# Swaps in a minibinder against a DUF934 protein

The target was a DUF934 domain-containing protein from Gammaproteobacteria.

Target sequence: MPALVKNQEIVADDWLLVDTISDYVPDNAIVPFEHIHSTQATAAWIEGDCEIEEAGEQLARLDLVAVNFPAFADGRGLSAATLLRNRFEFKGELRAIGEIQPDLTPFMRRCGFDAFVLADERAAATAIQCMSSMSDFYQGSVIQPQPPYLRNRST

Starting binder sequence: GFEEELDAVVEELLEYNPERVKEPAAYMRMYRIILFLKSGLAHQMKRLKRHDPEAHEREKDGALREFRDFILARIDATVRSLQ

Predicted complex (target, then binder):
């Protein structure tokens, strides 16, 4: 059963991820971004190769943006998150969904993600432990706390 | 270009990982991390080249060096955690 991690805790997920839209879309739906204009939803999901340069102003108005990671080895969503946070100053919840490696969640957090949907509570507990292991993370952080190519874009 | 240089660095890292990380689950986890971060950097740099070619030229060598150094440090930390 999937588990939502926010603020290094497993929390209740009040959002409903949907693949398609109908005549009725609940207020708490996370809809495909290509359909957001046909809804009253305040949350959308995107693929990692979404053209953020074009969509970013609209995405940044939402309460929640979810980025799909379709495979464990597919990190394309990282650049979407960083661009949305830094260039478009998105302030809402930035959620990682799909195939999430729990031990990468500290890195993804630095890229701008603040919520992670993990496959189960065991994966969620691993993600929390990785984010709480400050000494190992500080060894990477002392050299470069975020990948420098991501940080330089904020200026 | 950058894609060839990134492929060469990734090739080096994919050889170094199993030389150092012997526990099968740990080396497979690190292997996926290398591919995940490769795809992220490649996508980022494609995006940068398309929209700001001068910034791409300015930043590409530093980005590649920092990618390599970050992953080497992660492999070494994994080895220490297994001992």

All structures and effects came from comparing computer-predicted interfaces, and none was measured.

## Step 1: p.Phe36Asn

The swap p.Phe36Asn, in the binder's second helix, was predicted to diminish binding and was dropped. The phenylalanine had rested against the target's Phe69, Leu78, Leu104 and the stretch from Ala73 to Gly75. Asparagine still touched Ala73 and Leu104 and hydrogen-bonded to the target backbone at Phe72 and Asp74, but it lost Phe69 and Leu78. The new polar bonds probably could not replace a ring in this largely nonpolar pocket.

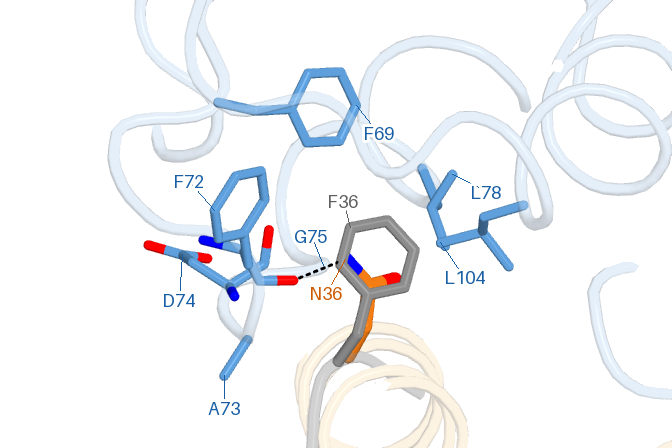
The p.Phe36Asn swap, with the old side chain in gray, the new one in orange and target residues including Phe69, Leu78 and Leu104 in blue. Dashes in these pictures mark polar contacts in a single prediction; the discussion ignores those that don't recur across predictions.

## Step 2: p.Ser39Tyr and p.His43Glu

Together, p.Ser39Tyr and p.His43Glu in helix 2 diminished predicted binding, and neither was kept. The binder's Ser39 had hydrogen-bonded to the target backbone at Ala73 and Gly75, whereas tyrosine only grazed that stretch. Glutamate lay against target Arg76 as the histidine had. A small hydroxyl group may fit beside the backbone better than a bulky phenol, although neither swap was tested alone.

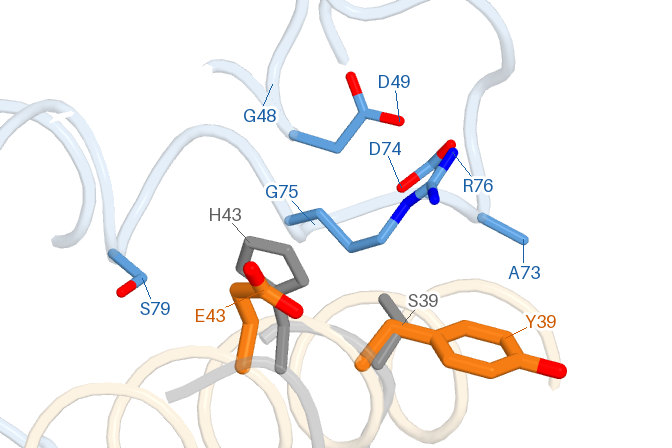
The p.Ser39Tyr and p.His43Glu swaps with target Ala73, Gly75, Arg76 and Ser79.

## Step 3: p.Phe36Leu and p.Leu37His

Binding was also predicted to diminish with p.Phe36Leu and p.Leu37His, so the starting design stayed. The binder's Phe36 had filled the nonpolar pocket, and its neighbor Leu37 had leaned on target Phe107. The variant could not be placed reliably, leaving its contacts unknown. A smaller side chain in the pocket and a more polar one beside it could each have contributed.

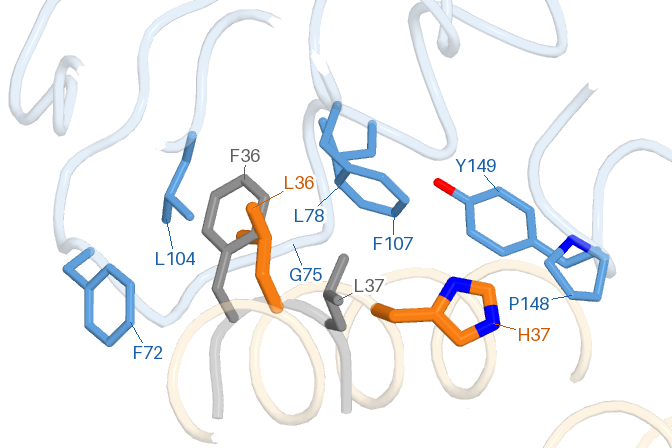
The p.Phe36Leu and p.Leu37His swaps with target Leu78, Leu104 and Phe107.

## Step 4: p.Gln44Leu and p.Thr78Phe

Combining p.Gln44Leu and p.Thr78Phe left predicted binding about the same, and the pair was not adopted. In helix 2, leucine kept the glutamine's contacts with target Ser79 and Leu150 and added Thr82. Binder position 78, in helix 3, had no lasting contact with the target before or after. Position 44 thus appeared able to accept a nonpolar side chain.

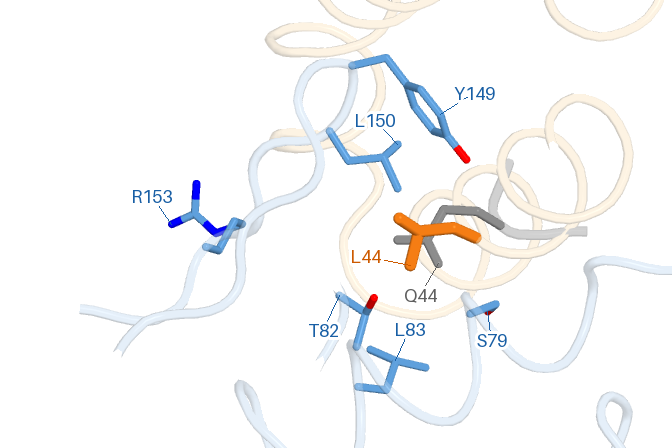
The p.Gln44Leu swap with target Ser79, Thr82 and Leu150.

## Step 5: p.Leu37Glu and p.Phe70Lys

The pair p.Leu37Glu and p.Phe70Lys was predicted to diminish binding sharply and was discarded. The binder's Leu37 in helix 2 and Phe70 in helix 3 had both pressed against target Phe107. No dependable arrangement emerged for the variant. Two charged side chains would probably cover that aromatic ring poorly, since burying a charge means stripping away its water.

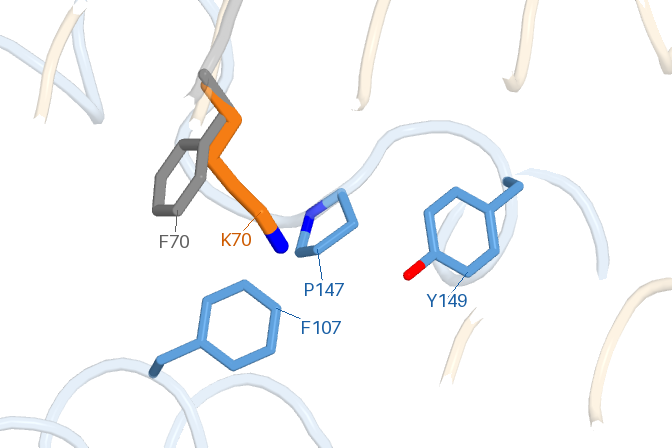
The p.Phe70Lys swap, laid onto the earlier design's pose, with target Phe107, Pro147 and Tyr149.

## Step 6: p.Phe36Lys

On its own, p.Phe36Lys greatly diminished predicted binding and was rejected. Phenylalanine had nestled among the target's Phe69, Leu78 and Leu104, but with lysine the binder's placement became uncertain. The loss exceeded that with asparagine, as might be expected if the pocket tolerated a charge even less than a neutral polar group.

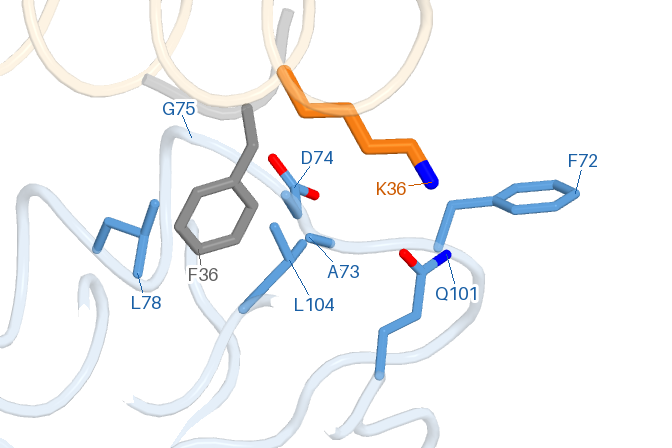
The p.Phe36Lys swap with target Ala73, Leu78 and Leu104.

## Step 7: p.Arg50Leu

Predicted binding hardly moved with p.Arg50Leu, and the starting sequence remained the best design so far. The arginine, in helix 2, had formed a salt bridge with target Glu51, while leucine found no steady partner. The bridge seemed dispensable, perhaps because water competes for such charged groups.

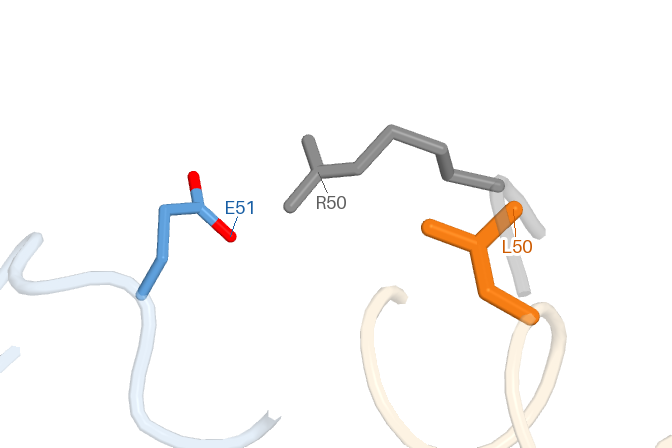
The p.Arg50Leu swap with target Glu51.

## Step 8: p.Glu23Asp and p.Glu66Arg

The swaps p.Glu23Asp and p.Glu66Arg were predicted to boost binding, and both entered the best design so far. Binder position 23, in a loop, made no stable target contact in either form. In helix 3, Glu66 had rested on target Pro148, while arginine only brushed Pro148, Leu150, Arg151 and Asn152. Elsewhere, the binder's Phe36 gained a backbone hydrogen bond with target Gly75. These small shifts did not clearly explain the gain, and neither swap could be credited alone.

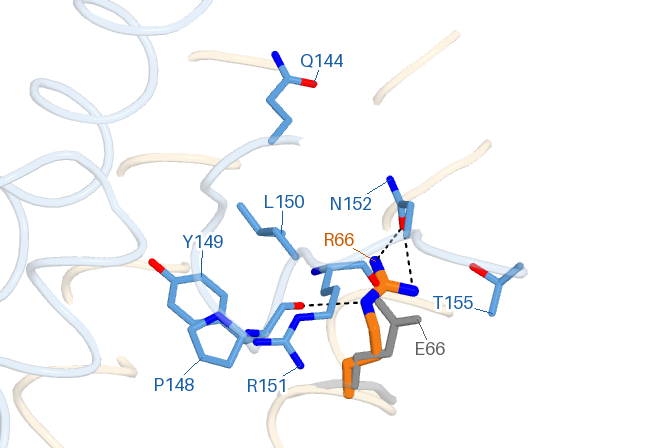
The p.Glu66Arg swap with target Pro148, Leu150, Arg151 and Asn152.

## Step 9: p.Gly40Asn and p.Arg50Gln

Introducing p.Gly40Asn and p.Arg50Gln diminished predicted binding steeply, and both were dropped. The binder's Gly40, in helix 2, had lightly touched target Gly75, Arg76 and Tyr149, and its Arg50 had paired with target Glu51. The variant gave no trustworthy complex. Because losing that salt bridge had mattered little in step 7, crowding at position 40 was the likelier cause, though it was not isolated.

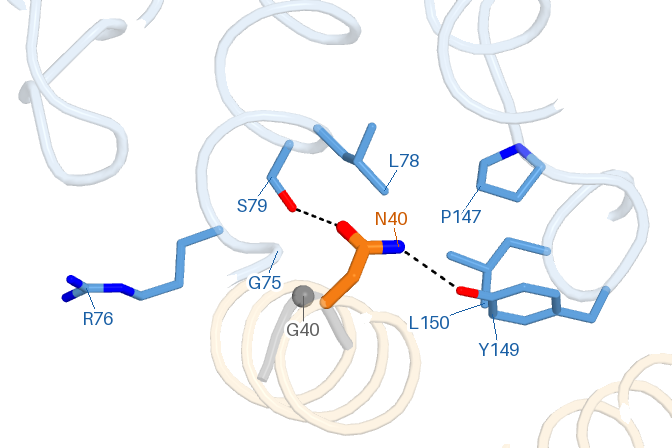
The p.Gly40Asn swap with target Gly75, Arg76 and Tyr149.

## Step 10: p.Arg32Lys and p.Gln44Trp

A boost in binding was predicted for p.Arg32Lys with p.Gln44Trp, and both helix 2 swaps were carried forward. Lysine, like arginine, only skimmed target Phe72, Ala73 and Gln101. Where glutamine had touched target Ser79, tryptophan spread across Ser79, Thr82, Leu83 and Leu150, although the binder's Arg47 lost its salt bridge to target Glu53. The broad indole ring plausibly helped by covering more surface than leucine had in step 4, but a contribution from lysine could not be excluded.

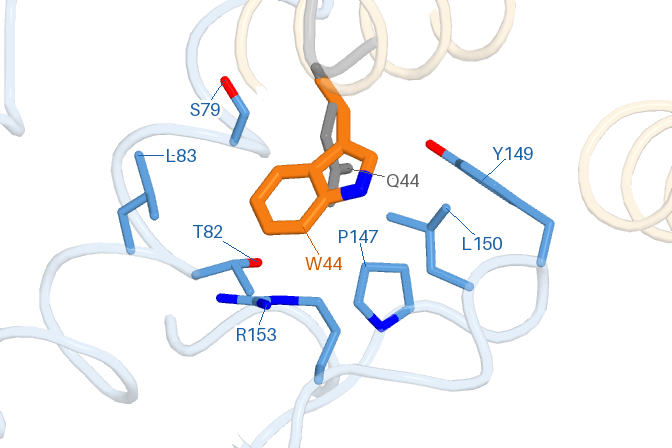
The p.Gln44Trp swap with target Ser79, Thr82, Leu83 and Leu150.

## Step 11: p.Phe36Trp and p.Glu59Asp

Relative to the best design so far, p.Phe36Trp with p.Glu59Asp was predicted to diminish binding, and the pair was set aside. Tryptophan retained most of the pocket contacts, adding target Phe107 and losing Asp74. In helix 3, the shorter aspartate gave up the salt bridge that Glu59 had made with target Arg151. Either change could have been responsible on this comparison alone.

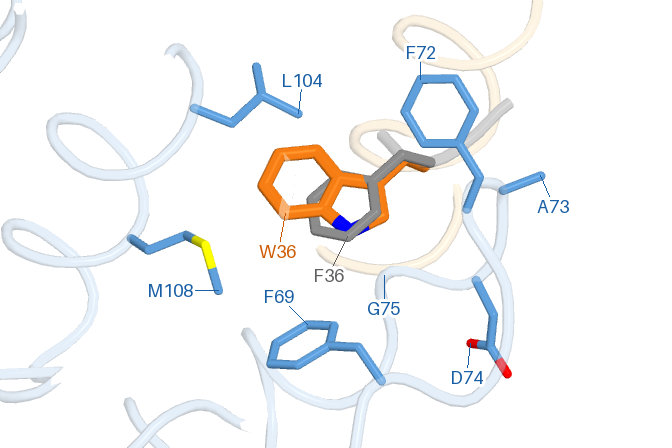
The p.Phe36Trp swap with target Phe69, Ala73, Leu104 and Met108.

## Step 12: p.Phe36Trp

Tried alone, p.Phe36Trp strongly diminished predicted binding and was not kept. The larger ring reached target Phe107 and still met Leu78, Leu104 and Met108, but lost Phe69. The pocket therefore seemed to select for shape as well as nonpolar character. The contacts did not establish why the loss had been milder alongside p.Glu59Asp.

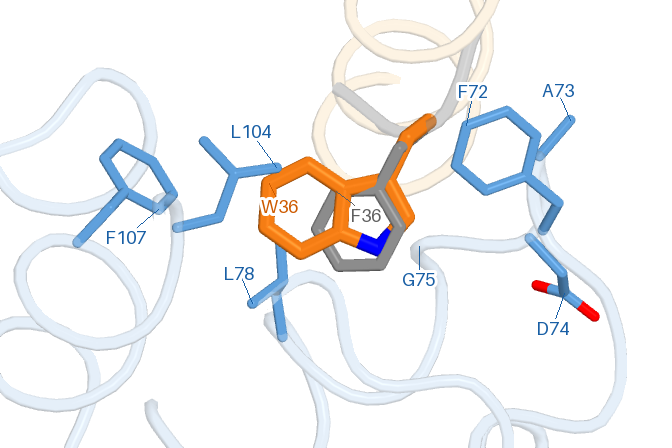
The p.Phe36Trp swap with target Leu78, Leu104 and Phe107.

## Step 13: p.His43Asn

The helix 2 swap p.His43Asn was expected to diminish binding, so histidine stayed. Asparagine preserved the hydrogen bonds to the target's Ser79 and Arg76 backbone, but no longer lay against Asp49. Hydrogen bonding alone was apparently not enough, and the ring's extra surface may have mattered. That reading also fit the glutamate variant in step 2.

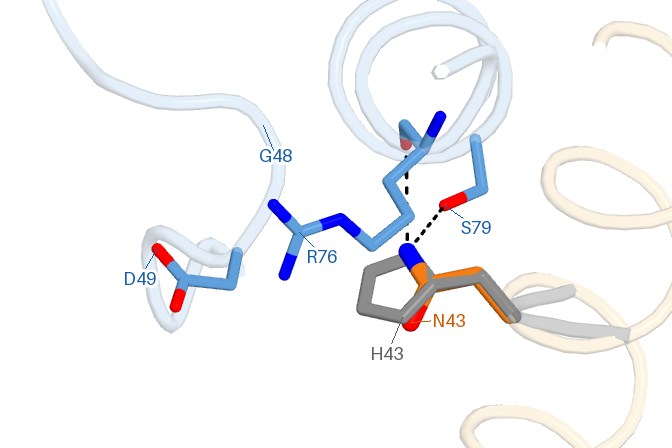
The p.His43Asn swap with target Asp49, Arg76 and Ser79.

## Step 14: p.Phe36Val and p.Phe67Ile

With p.Phe36Val and p.Phe67Ile, predicted binding diminished greatly, and neither swap was retained. The binder's Phe36 had occupied the pocket, while its Phe67 in helix 3 had only glanced off target Tyr149. The modelled complex was too uncertain to show new contacts. Valine was probably too short for the pocket, and beta-branched residues such as valine and isoleucine can also destabilize helices.

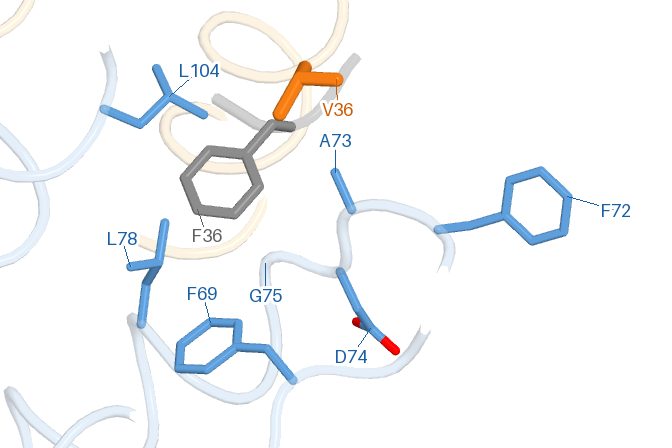
The p.Phe36Val swap with target Phe69, Leu78 and Leu104.

## Step 15: p.Arg74Glu

The helix 3 swap p.Arg74Glu was predicted to boost binding greatly and became part of the best design so far. Arginine had hydrogen-bonded to the backbone of target Asp103, whereas glutamate made no persistent target contact. Along helix 2, the binder's Arg29 now met target Asp103, and its Tyr31 and Lys32 met target Phe72, while some contacts with target Ala73 and Leu104 disappeared. The benefit seemed indirect, perhaps from a better charge balance within the binder, but the contacts did not settle the cause.

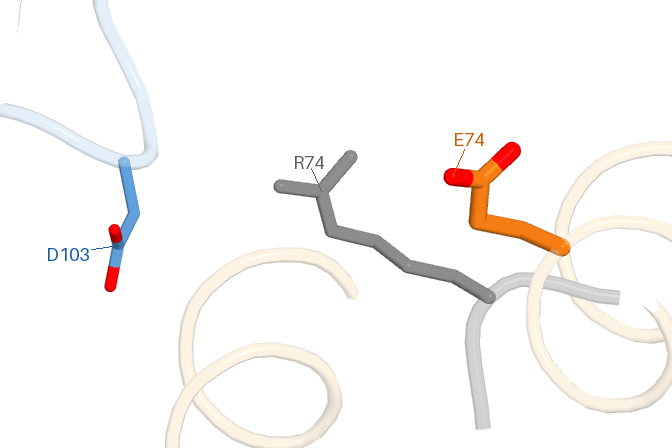
The p.Arg74Glu swap with target Asp103.

## Step 16: p.Ile33Trp and p.Leu41Ile

Pairing p.Ile33Trp with p.Leu41Ile in helix 2 severely diminished predicted binding, and both were discarded. Ile33 had touched target Phe107, but tryptophan lay against Leu104 instead. Isoleucine at binder position 41 kept the leucine's contacts with target Tyr149. The binder's Lys32 lost its hydrogen bond to target Gln101 and its salt bridge to Asp103, though binder Arg29 gained a bridge to that aspartate. The bulky tryptophan may have disturbed its neighbors, but the swaps were not separated.

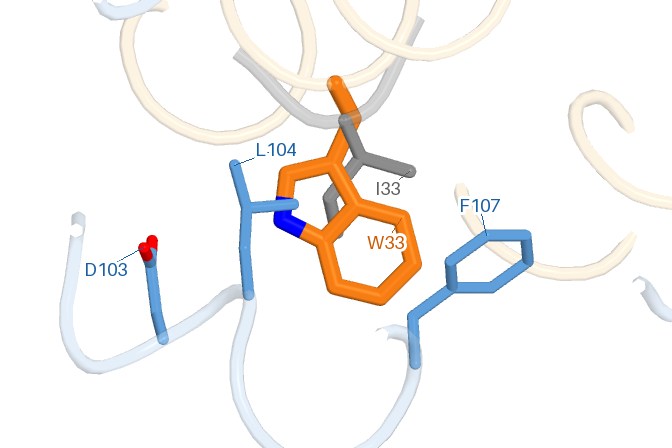
The p.Ile33Trp swap with target Asp103, Leu104 and Phe107.

## Step 17: p.Arg50Lys

The swap p.Arg50Lys left predicted binding essentially unchanged, and arginine was retained. Lysine maintained the salt bridge with target Glu51. As with leucine in step 7, this binder position appeared tolerant.

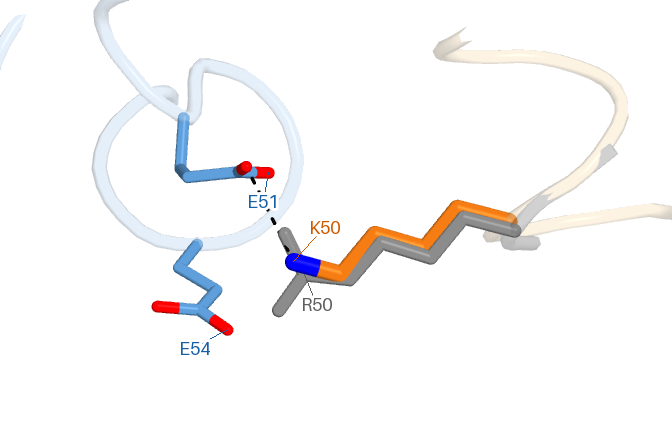
The p.Arg50Lys swap with target Glu51 and Glu54.

## The design with p.Glu23Asp, p.Arg32Lys, p.Gln44Trp, p.Glu66Arg and p.Arg74Glu

The best design overall carried the swaps from steps 8, 10 and 15, which together were predicted to boost binding far above that of the starting design.

Final binder sequence: GFEEELDAVVEELLEYNPERVKDPAAYMRMYKIILFLKSGLAHWMKRLKRHDPEAHEREKDGALRRFRDFILAEIDATVRSLQ

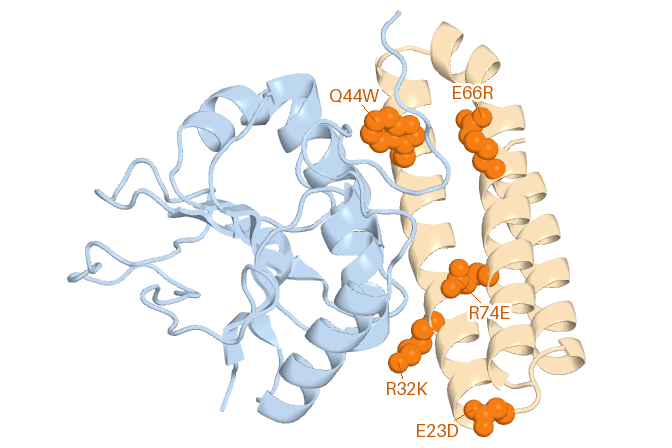
The whole final complex, with the target in pale blue, the binder in pale orange and the side chains that differ from the start as orange spheres.

The predictions favored a binder whose second helix placed Phe36 in the pocket formed by the target's Phe69, Leu78, Leu104 and Met108. Polar, charged and larger replacements each diminished predicted binding, as did smaller nonpolar ones in paired swaps. Around this anchor, the favored binder had nonpolar Ile33, Leu37 and Phe70 against target Phe107, small Ser39 and Gly40 close to the target, His43 against target Asp49 and Arg76, and a broad Trp44 over target Thr82, Leu83 and Leu150. Apart from His43, those preferences were inferred from combined swaps.

The predictions also favored glutamate over arginine at binder position 74, accepted arginine, lysine or leucine at 50, and preferred Asp23 and Arg66 as a pair. They argued against replacing the binder's Phe36 or His43 and, less certainly, against charges at positions 37 and 70 or added bulk at 33, 39 and 40.